# Mutating an antibody against a Bacillales PCI domain-containing protein

Target, a PCI domain-containing protein from Bacillales: METEELYQYVSSMITSSTHRPKYMSISTVKVADLLGVPLSDVENGLNELIADGRLTTTKLDQPPYKEVFMLQ

Starting antibody Fv, with heavy chain (HC) and light chain (LC) each numbered sequentially: VH: QVQLVQSGAEVKKPGASVKVSCKASGYNFDLDTFHWVRQAPGQGLEWMGRILILLDKKKYAPRLQDRVTMTRDTSTSTVYMELSSLRSEDTAVYYCARDRIEEPPEFYWGQGTTVTVSS VL: DVVMTQSPLSLPVTLGQPASISCKSSQSLPEYIQKLLFNWFQQRPGQSPRRLIYEASNRASGVPDRFSGSGSGTDFTLKISRVEAEDVGVYYCMQDYRASLTFGQGTRLEIK

Modelled complex:
């Protein structure tokens, strides 16, 4: 799987968010299923995008205190 | 919210093709994955394939992959399923179904399109 | 490939009594993943299907709380605590895996 395809899908999900700042809870299992790729490909791709500074994560301060994804 | 409206019933002869449309209302069509599922009279649900709109990625059921084509038109928020070389066993109600990663997740079905194949 | 096996295929139930439907997936996945990909659908006579349960145990919007889902490993169960007349129809389990959907054969619920 190409990391750019993963980025396109994830960034579209985050951009659709009504939160300010924009974020999205992302199920890596569901993304892998929808894209039709192994879960490890999604996990590795997300880690690469975070390492490259294209995605970042934060933990919400409200229940259920989920880790969420944001752009840049 | 999201509504899926399919094209009307079709009657076809064996060997012909049919193209069924599914128009989605709502927002963010690009985020959608559309499945096509058919149901022969008195039978269960049979998955035919899916199209991931943003990336134009398609996957078809192996039993149908030689005869089915799925396409999308983002300007009209419409997906299409075309089934060729029709046989009597293709007589069924054809559903589009929309899946999108959201919380809570949404999975909606169109009203169905009856396709009858008879000589 | 993946087969989803439901039992029973026909389920006559007295109004007000509980009902239980089983589904087994032939696909062996880690249990956590299996649950996330597992769904139940209801199809009332003459209607399109609708989702009742997602991620094995979560009720979809608008689904009455008399419906519940549970499961472990490859075995999953849909329960209706008290069957009502509107519950007549066919119930399908479904697993989405690698961009594909696999449905069980369906269980026809009837009032006897």

All structures and outcomes here were computed, and none was measured in an experiment.

## Mutant 1: HC L52Y

Introducing HC L52Y was predicted to lower binding. In CDR-H2, HC Leu52 had rested against target Tyr9. The mutant had no reliable pose, so crowding by the larger ring was only a possible cause.

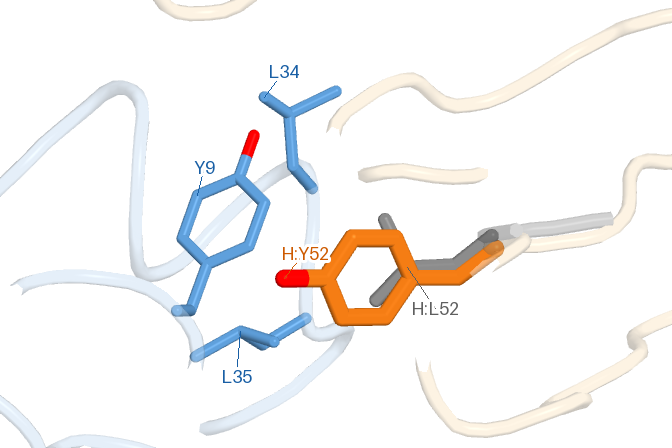
HC L52Y overlaid on the parent pose, with the old side chain gray, the new one orange, and target Tyr9, Leu34 and Leu35 blue. Here and below, any dashes link polar atoms that lie close in one sampled model; the description keeps to bonds found in a majority of the models.

## Mutant 2: LC L36V

For predicted binding, LC L36V was detrimental. LC Leu36, in CDR-L1, had made a hydrophobic contact with target Val29. Valine is shorter and branches nearer the backbone, which may have suited the loop poorly, but its placement was uncertain.

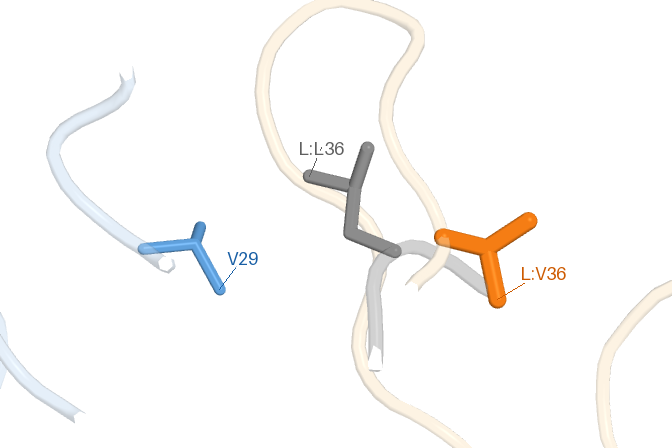
LC L36V beside target Val29.

## Mutant 3: LC A99W

The computed binding outlook for LC A99W was negative. LC Ala99, in CDR-L3, had hydrogen-bonded through its backbone to target Asp33. No dependable pose emerged with tryptophan, perhaps because such a close approach left little room for bulk.

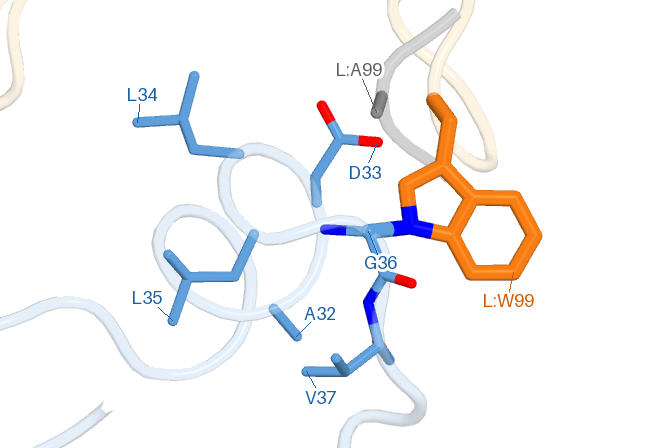
LC A99W with the target stretch from Ala32 to Val37.

## Mutant 4: HC E103Q

Predicted affinity after HC E103Q stood below that of the parent sequence. In CDR-H3, HC Glu103 had formed a hydrogen bond to target Ser25 and a salt bridge with target Lys66. Glutamine lacks the charge for that bridge, a plausible cost, though the mutant's contacts were unresolved.

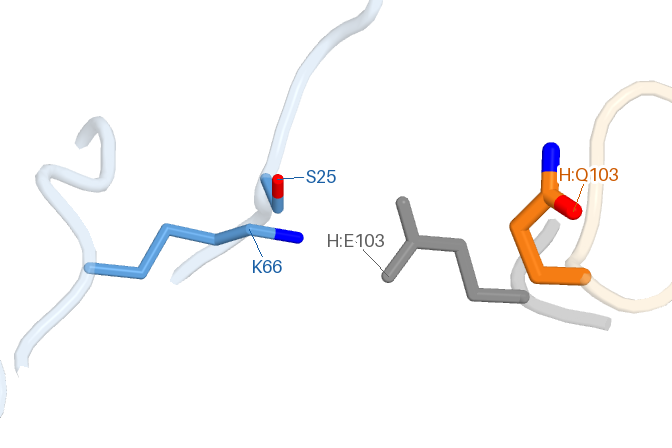
HC E103Q with target Ser25 and Lys66.

## Mutant 5: LC R98Y

LC R98Y lost to the parent sequence by a wide margin in modelled binding. LC Arg98, in CDR-L3, had made a backbone hydrogen bond to target Asp33. Tyrosine could in principle do the same, and the mutant could not be placed reliably, so the contacts left the drop unexplained.

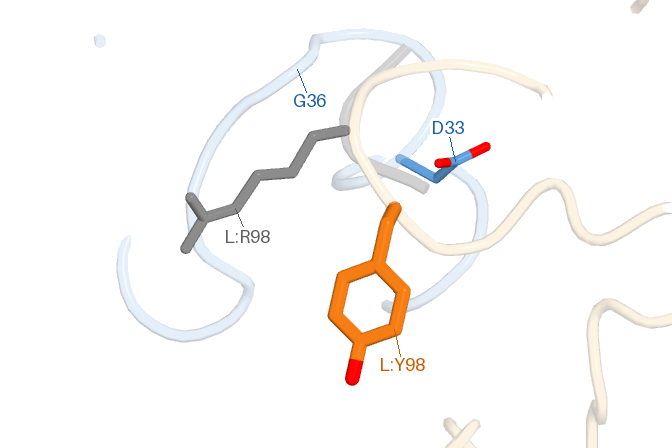
LC R98Y overlaid on the parent pose, with target Asp33 and Gly36.

## Mutant 6: HC L52R

Introducing HC L52R was predicted to lower binding sharply. A long, charged side chain replaced the leucine against target Tyr9, and the pose became uncertain. Together with the tyrosine result, this suggested a preference for something compact and nonpolar.

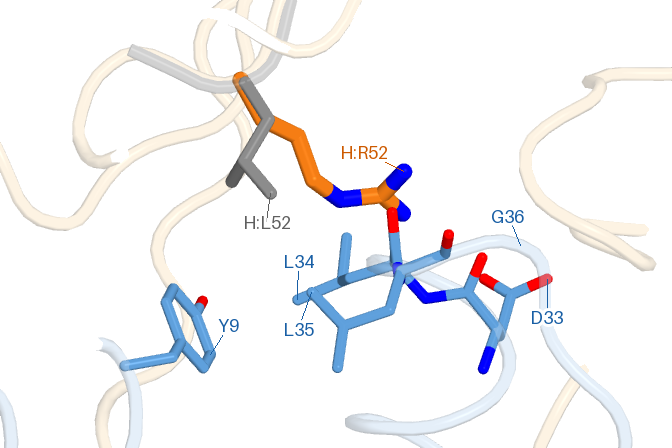
HC L52R overlaid on the parent pose, with target Tyr9 and Asp33 to Gly36.

## Mutant 7: HC L55Y

For modelled binding, HC L55Y was detrimental. HC Leu55, in CDR-H2, had lain against the target's helical residues Glu5 and Gln8. A rigid ring may have fitted less well, but there was no trustworthy pose to confirm it.

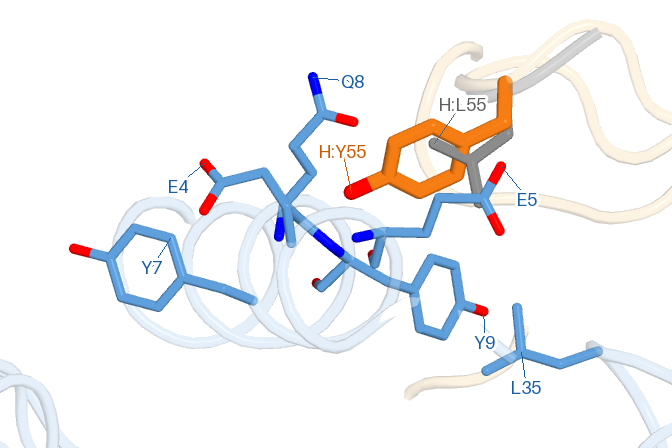
HC L55Y overlaid on the parent pose, near target Glu5, Gln8 and Tyr9.

## Mutant 8: LC L37V

The predicted binding outlook for LC L37V was negative. In CDR-L1, LC Leu37 had touched both target Val29 and Asp33. Valine was possibly too short to span them, although the mutant's position remained unclear.

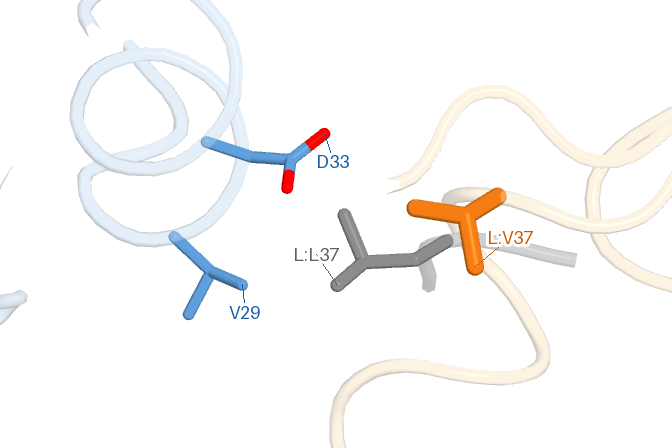
LC L37V with target Val29 and Asp33.

## Mutant 9: LC L36E

Predicted affinity after LC L36E stood far above that of the parent sequence, and the mutation was carried forward. Glutamate kept leucine's contact with target Val29 and added a hydrogen bond to target Ser27. Elsewhere, HC Arg50 gained a hydrogen bond to the backbone of target Leu35, and LC Arg98 met target Val37 and Pro38. This partly polar site may have been a poor home for branched, greasy side chains, though the gain could not be pinned on one contact.

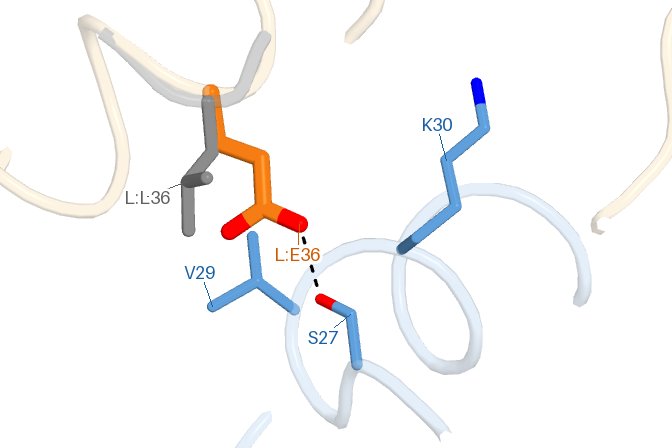
LC L36E with target Ser27, Val29 and Lys30.

## Mutant 10: LC L37H

Between LC L37H and the new parent sequence, the predicted binding advantage went to the parent. Histidine hydrogen-bonded to target Asp33 but gave up leucine's packing against that residue and Val29. Hydrogen bonds from HC Arg50 to target Leu35 and from LC Tyr97 to target Asp33 also disappeared. As with valine, the result suggested that leucine's nonpolar reach mattered.

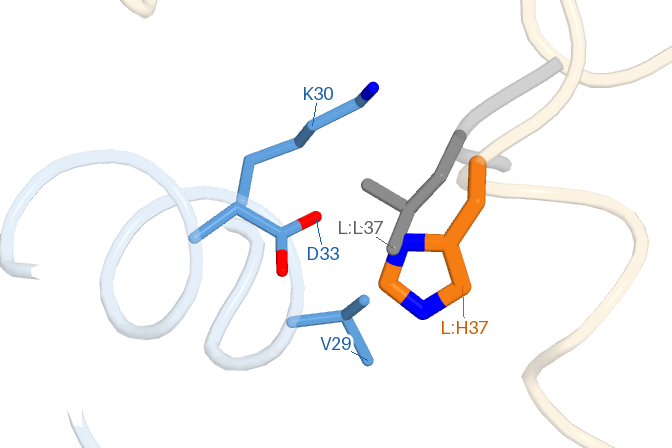
LC L37H with target Val29, Lys30 and Asp33.

## Mutant 11: HC L55R

Introducing HC L55R was predicted to weaken binding greatly. Where leucine had touched target Gln8, arginine formed a salt bridge with target Glu5 and a hydrogen bond to target Tyr9. However, the pose shifted: HC Arg50 lost its hydrogen bonds to the target backbone at Leu34 and Leu35, and HC Leu52 moved from target Tyr9 to Leu34. The attractive local pairing apparently did not pay for the rearrangement.

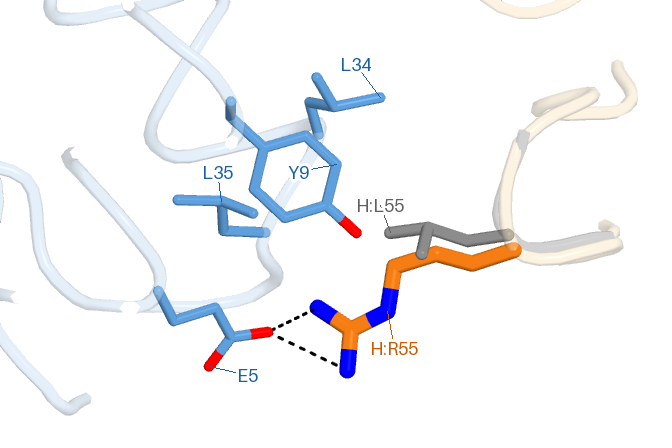
HC L55R with the old binder overlaid on the new pose, showing target Glu5, Tyr9, Leu34 and Leu35.

## Mutant 12: LC D96R

For predicted binding, LC D96R was beneficial, and it joined the parent sequence. In CDR-L3, LC Asp96 had paired with target Lys30 while sitting near the like charge of target Asp33. Arginine formed a salt bridge with Asp33 instead, probably helping by turning repulsion into attraction. Among other changes, HC Glu102 reached target Ser16 and Met24, while HC Ile101 lost touch with target Met13.

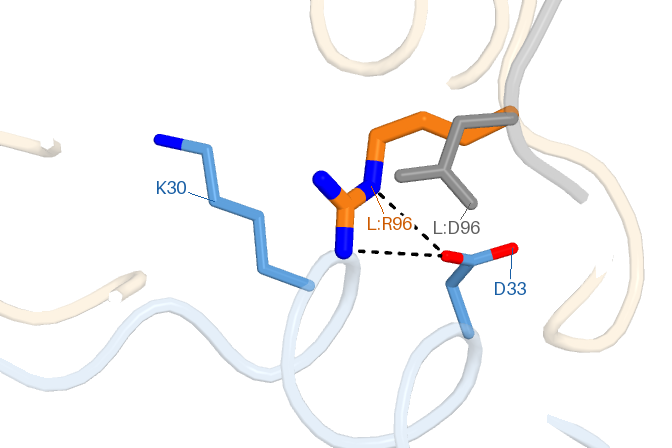
LC D96R with target Lys30 and Asp33.

## Mutant 13: HC K57T

The computed binding outlook for HC K57T was neutral, so the parent sequence stayed. Threonine made no stable target contact, ending this CDR-H2 position's salt bridge with target Glu5. A bridge that LC Glu36 had by now formed with target Lys30 also vanished. Neither seemed essential, perhaps because water competes well for exposed charges.

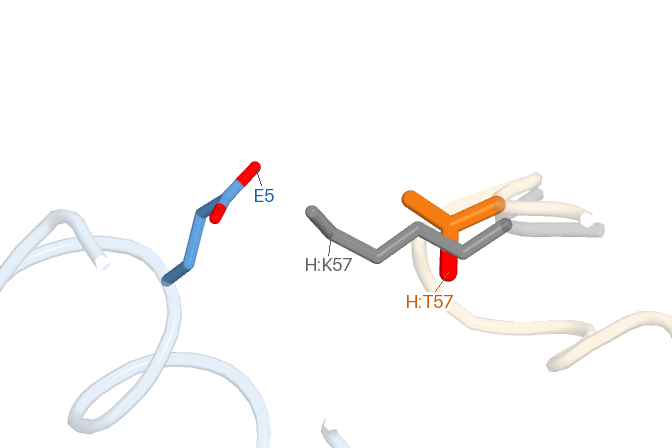
HC K57T with target Glu5.

## Mutant 14: HC L54T

Predicted affinity after HC L54T stood about level with that of the parent sequence, and the mutation was not kept. In CDR-H2, leucine had covered target Gln8 and Tyr9, whereas threonine reached only Gln8. HC Leu31 also lost its backbone hydrogen bond to Tyr9, at little apparent cost.

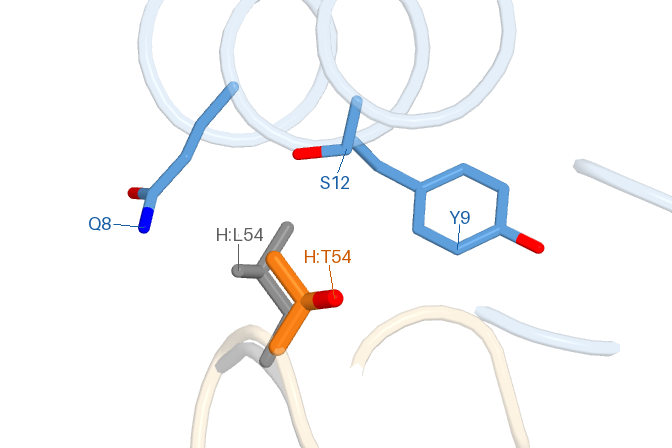
HC L54T with target Gln8, Tyr9 and Ser12.

## Mutant 15: HC I101Y

HC I101Y roughly tied with the parent sequence in modelled binding and was set aside. In CDR-H3, isoleucine had nestled against target Lys30, Val31 and Leu34. Tyrosine dropped Val31, added target Met13, Ile26 and Ser27, and hydrogen-bonded to the target backbone at Ser25 and Ser27. Losses elsewhere, including the bond from HC Glu102 to target Ser16, may have offset the broader footprint.

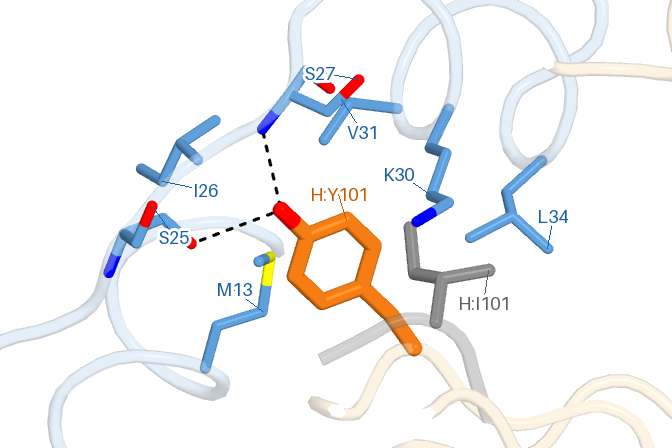
HC I101Y with target Met13, Ser25 to Ser27, Lys30, Val31 and Leu34.

## Mutant 16: LC E36A

Introducing LC E36A was predicted to leave binding about intact, and the parent sequence kept glutamate. Alanine only grazed target Val29 and Lys30, with neither the hydrogen bond to target Ser27 nor the salt bridge to Lys30. The earlier gain may therefore have owed much to removing leucine, or LC Arg96 may since have made glutamate's contacts dispensable.

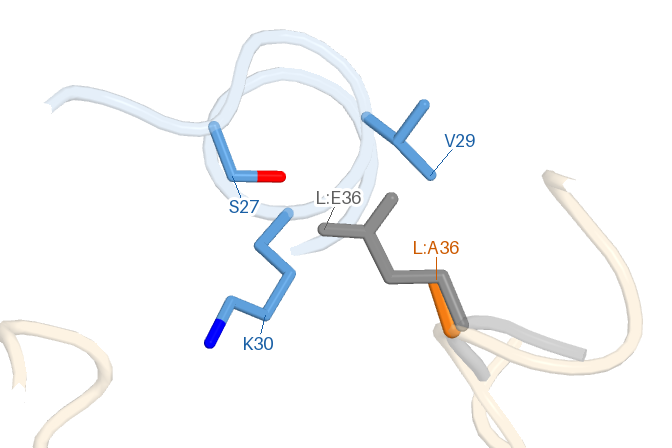
LC E36A with target Ser27, Val29 and Lys30.

## Mutant 17: LC Y32I

For predicted binding, LC Y32I was neutral, and it was not adopted. The CDR-L1 tyrosine had leaned on target Val29, while isoleucine found no lasting partner. The bridge from LC Glu36 to target Lys30 was again lost without a clear penalty.

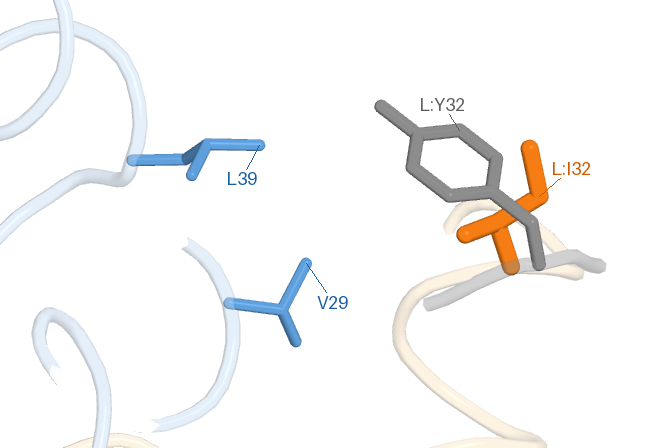
LC Y32I with target Val29 and Leu39.

## The final design

The best design was LC L36E+D96R, predicted to bind far better than the starting antibody.

Its sequence: VH: QVQLVQSGAEVKKPGASVKVSCKASGYNFDLDTFHWVRQAPGQGLEWMGRILILLDKKKYAPRLQDRVTMTRDTSTSTVYMELSSLRSEDTAVYYCARDRIEEPPEFYWGQGTTVTVSS VL: DVVMTQSPLSLPVTLGQPASISCKSSQSLPEYIQKELFNWFQQRPGQSPRRLIYEASNRASGVPDRFSGSGSGTDFTLKISRVEAEDVGVYYCMQRYRASLTFGQGTRLEIK

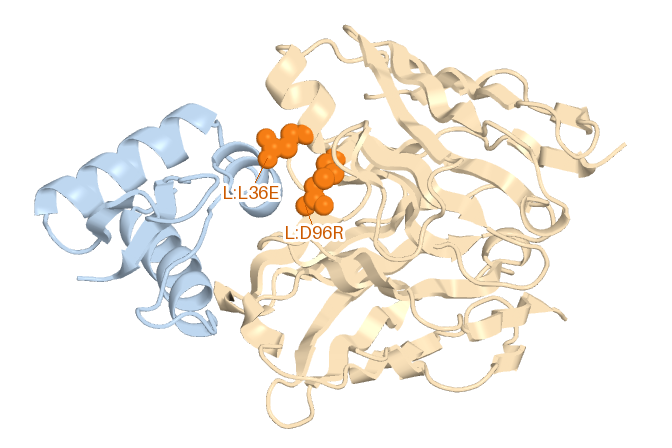
The final complex, with the target pale blue, the binder pale orange and the side chains changed by LC L36E+D96R as orange spheres.

## What this target wants from a binder

The predictions favored a binder centered on the target's helical stretch from Val29 to Leu34. Target Asp33 was best met by a positive side chain at LC 96 and backbone hydrogen bonds from LC Tyr97, Arg98 and Ala99. Near target Val29, they favored leucine at LC 37 and glutamate over leucine or valine at LC 36, where alanine did about as well once LC Arg96 was present. Target Leu34 was held by a hydrogen bond from HC Arg50 and by isoleucine or tyrosine at HC 101.

In CDR-H2, the predictions favored leucine at HC 52 and HC 55 over tyrosine or arginine. They also argued against tyrosine at LC 98, tryptophan at LC 99 and neutralizing HC Glu103, at least in the starting design. HC 54, HC 57 and LC 32 each tolerated the mutation tried. Overall, they favored matching charges while preserving the pose, and disfavored new polar bonds that came at the expense of well-fitted packing.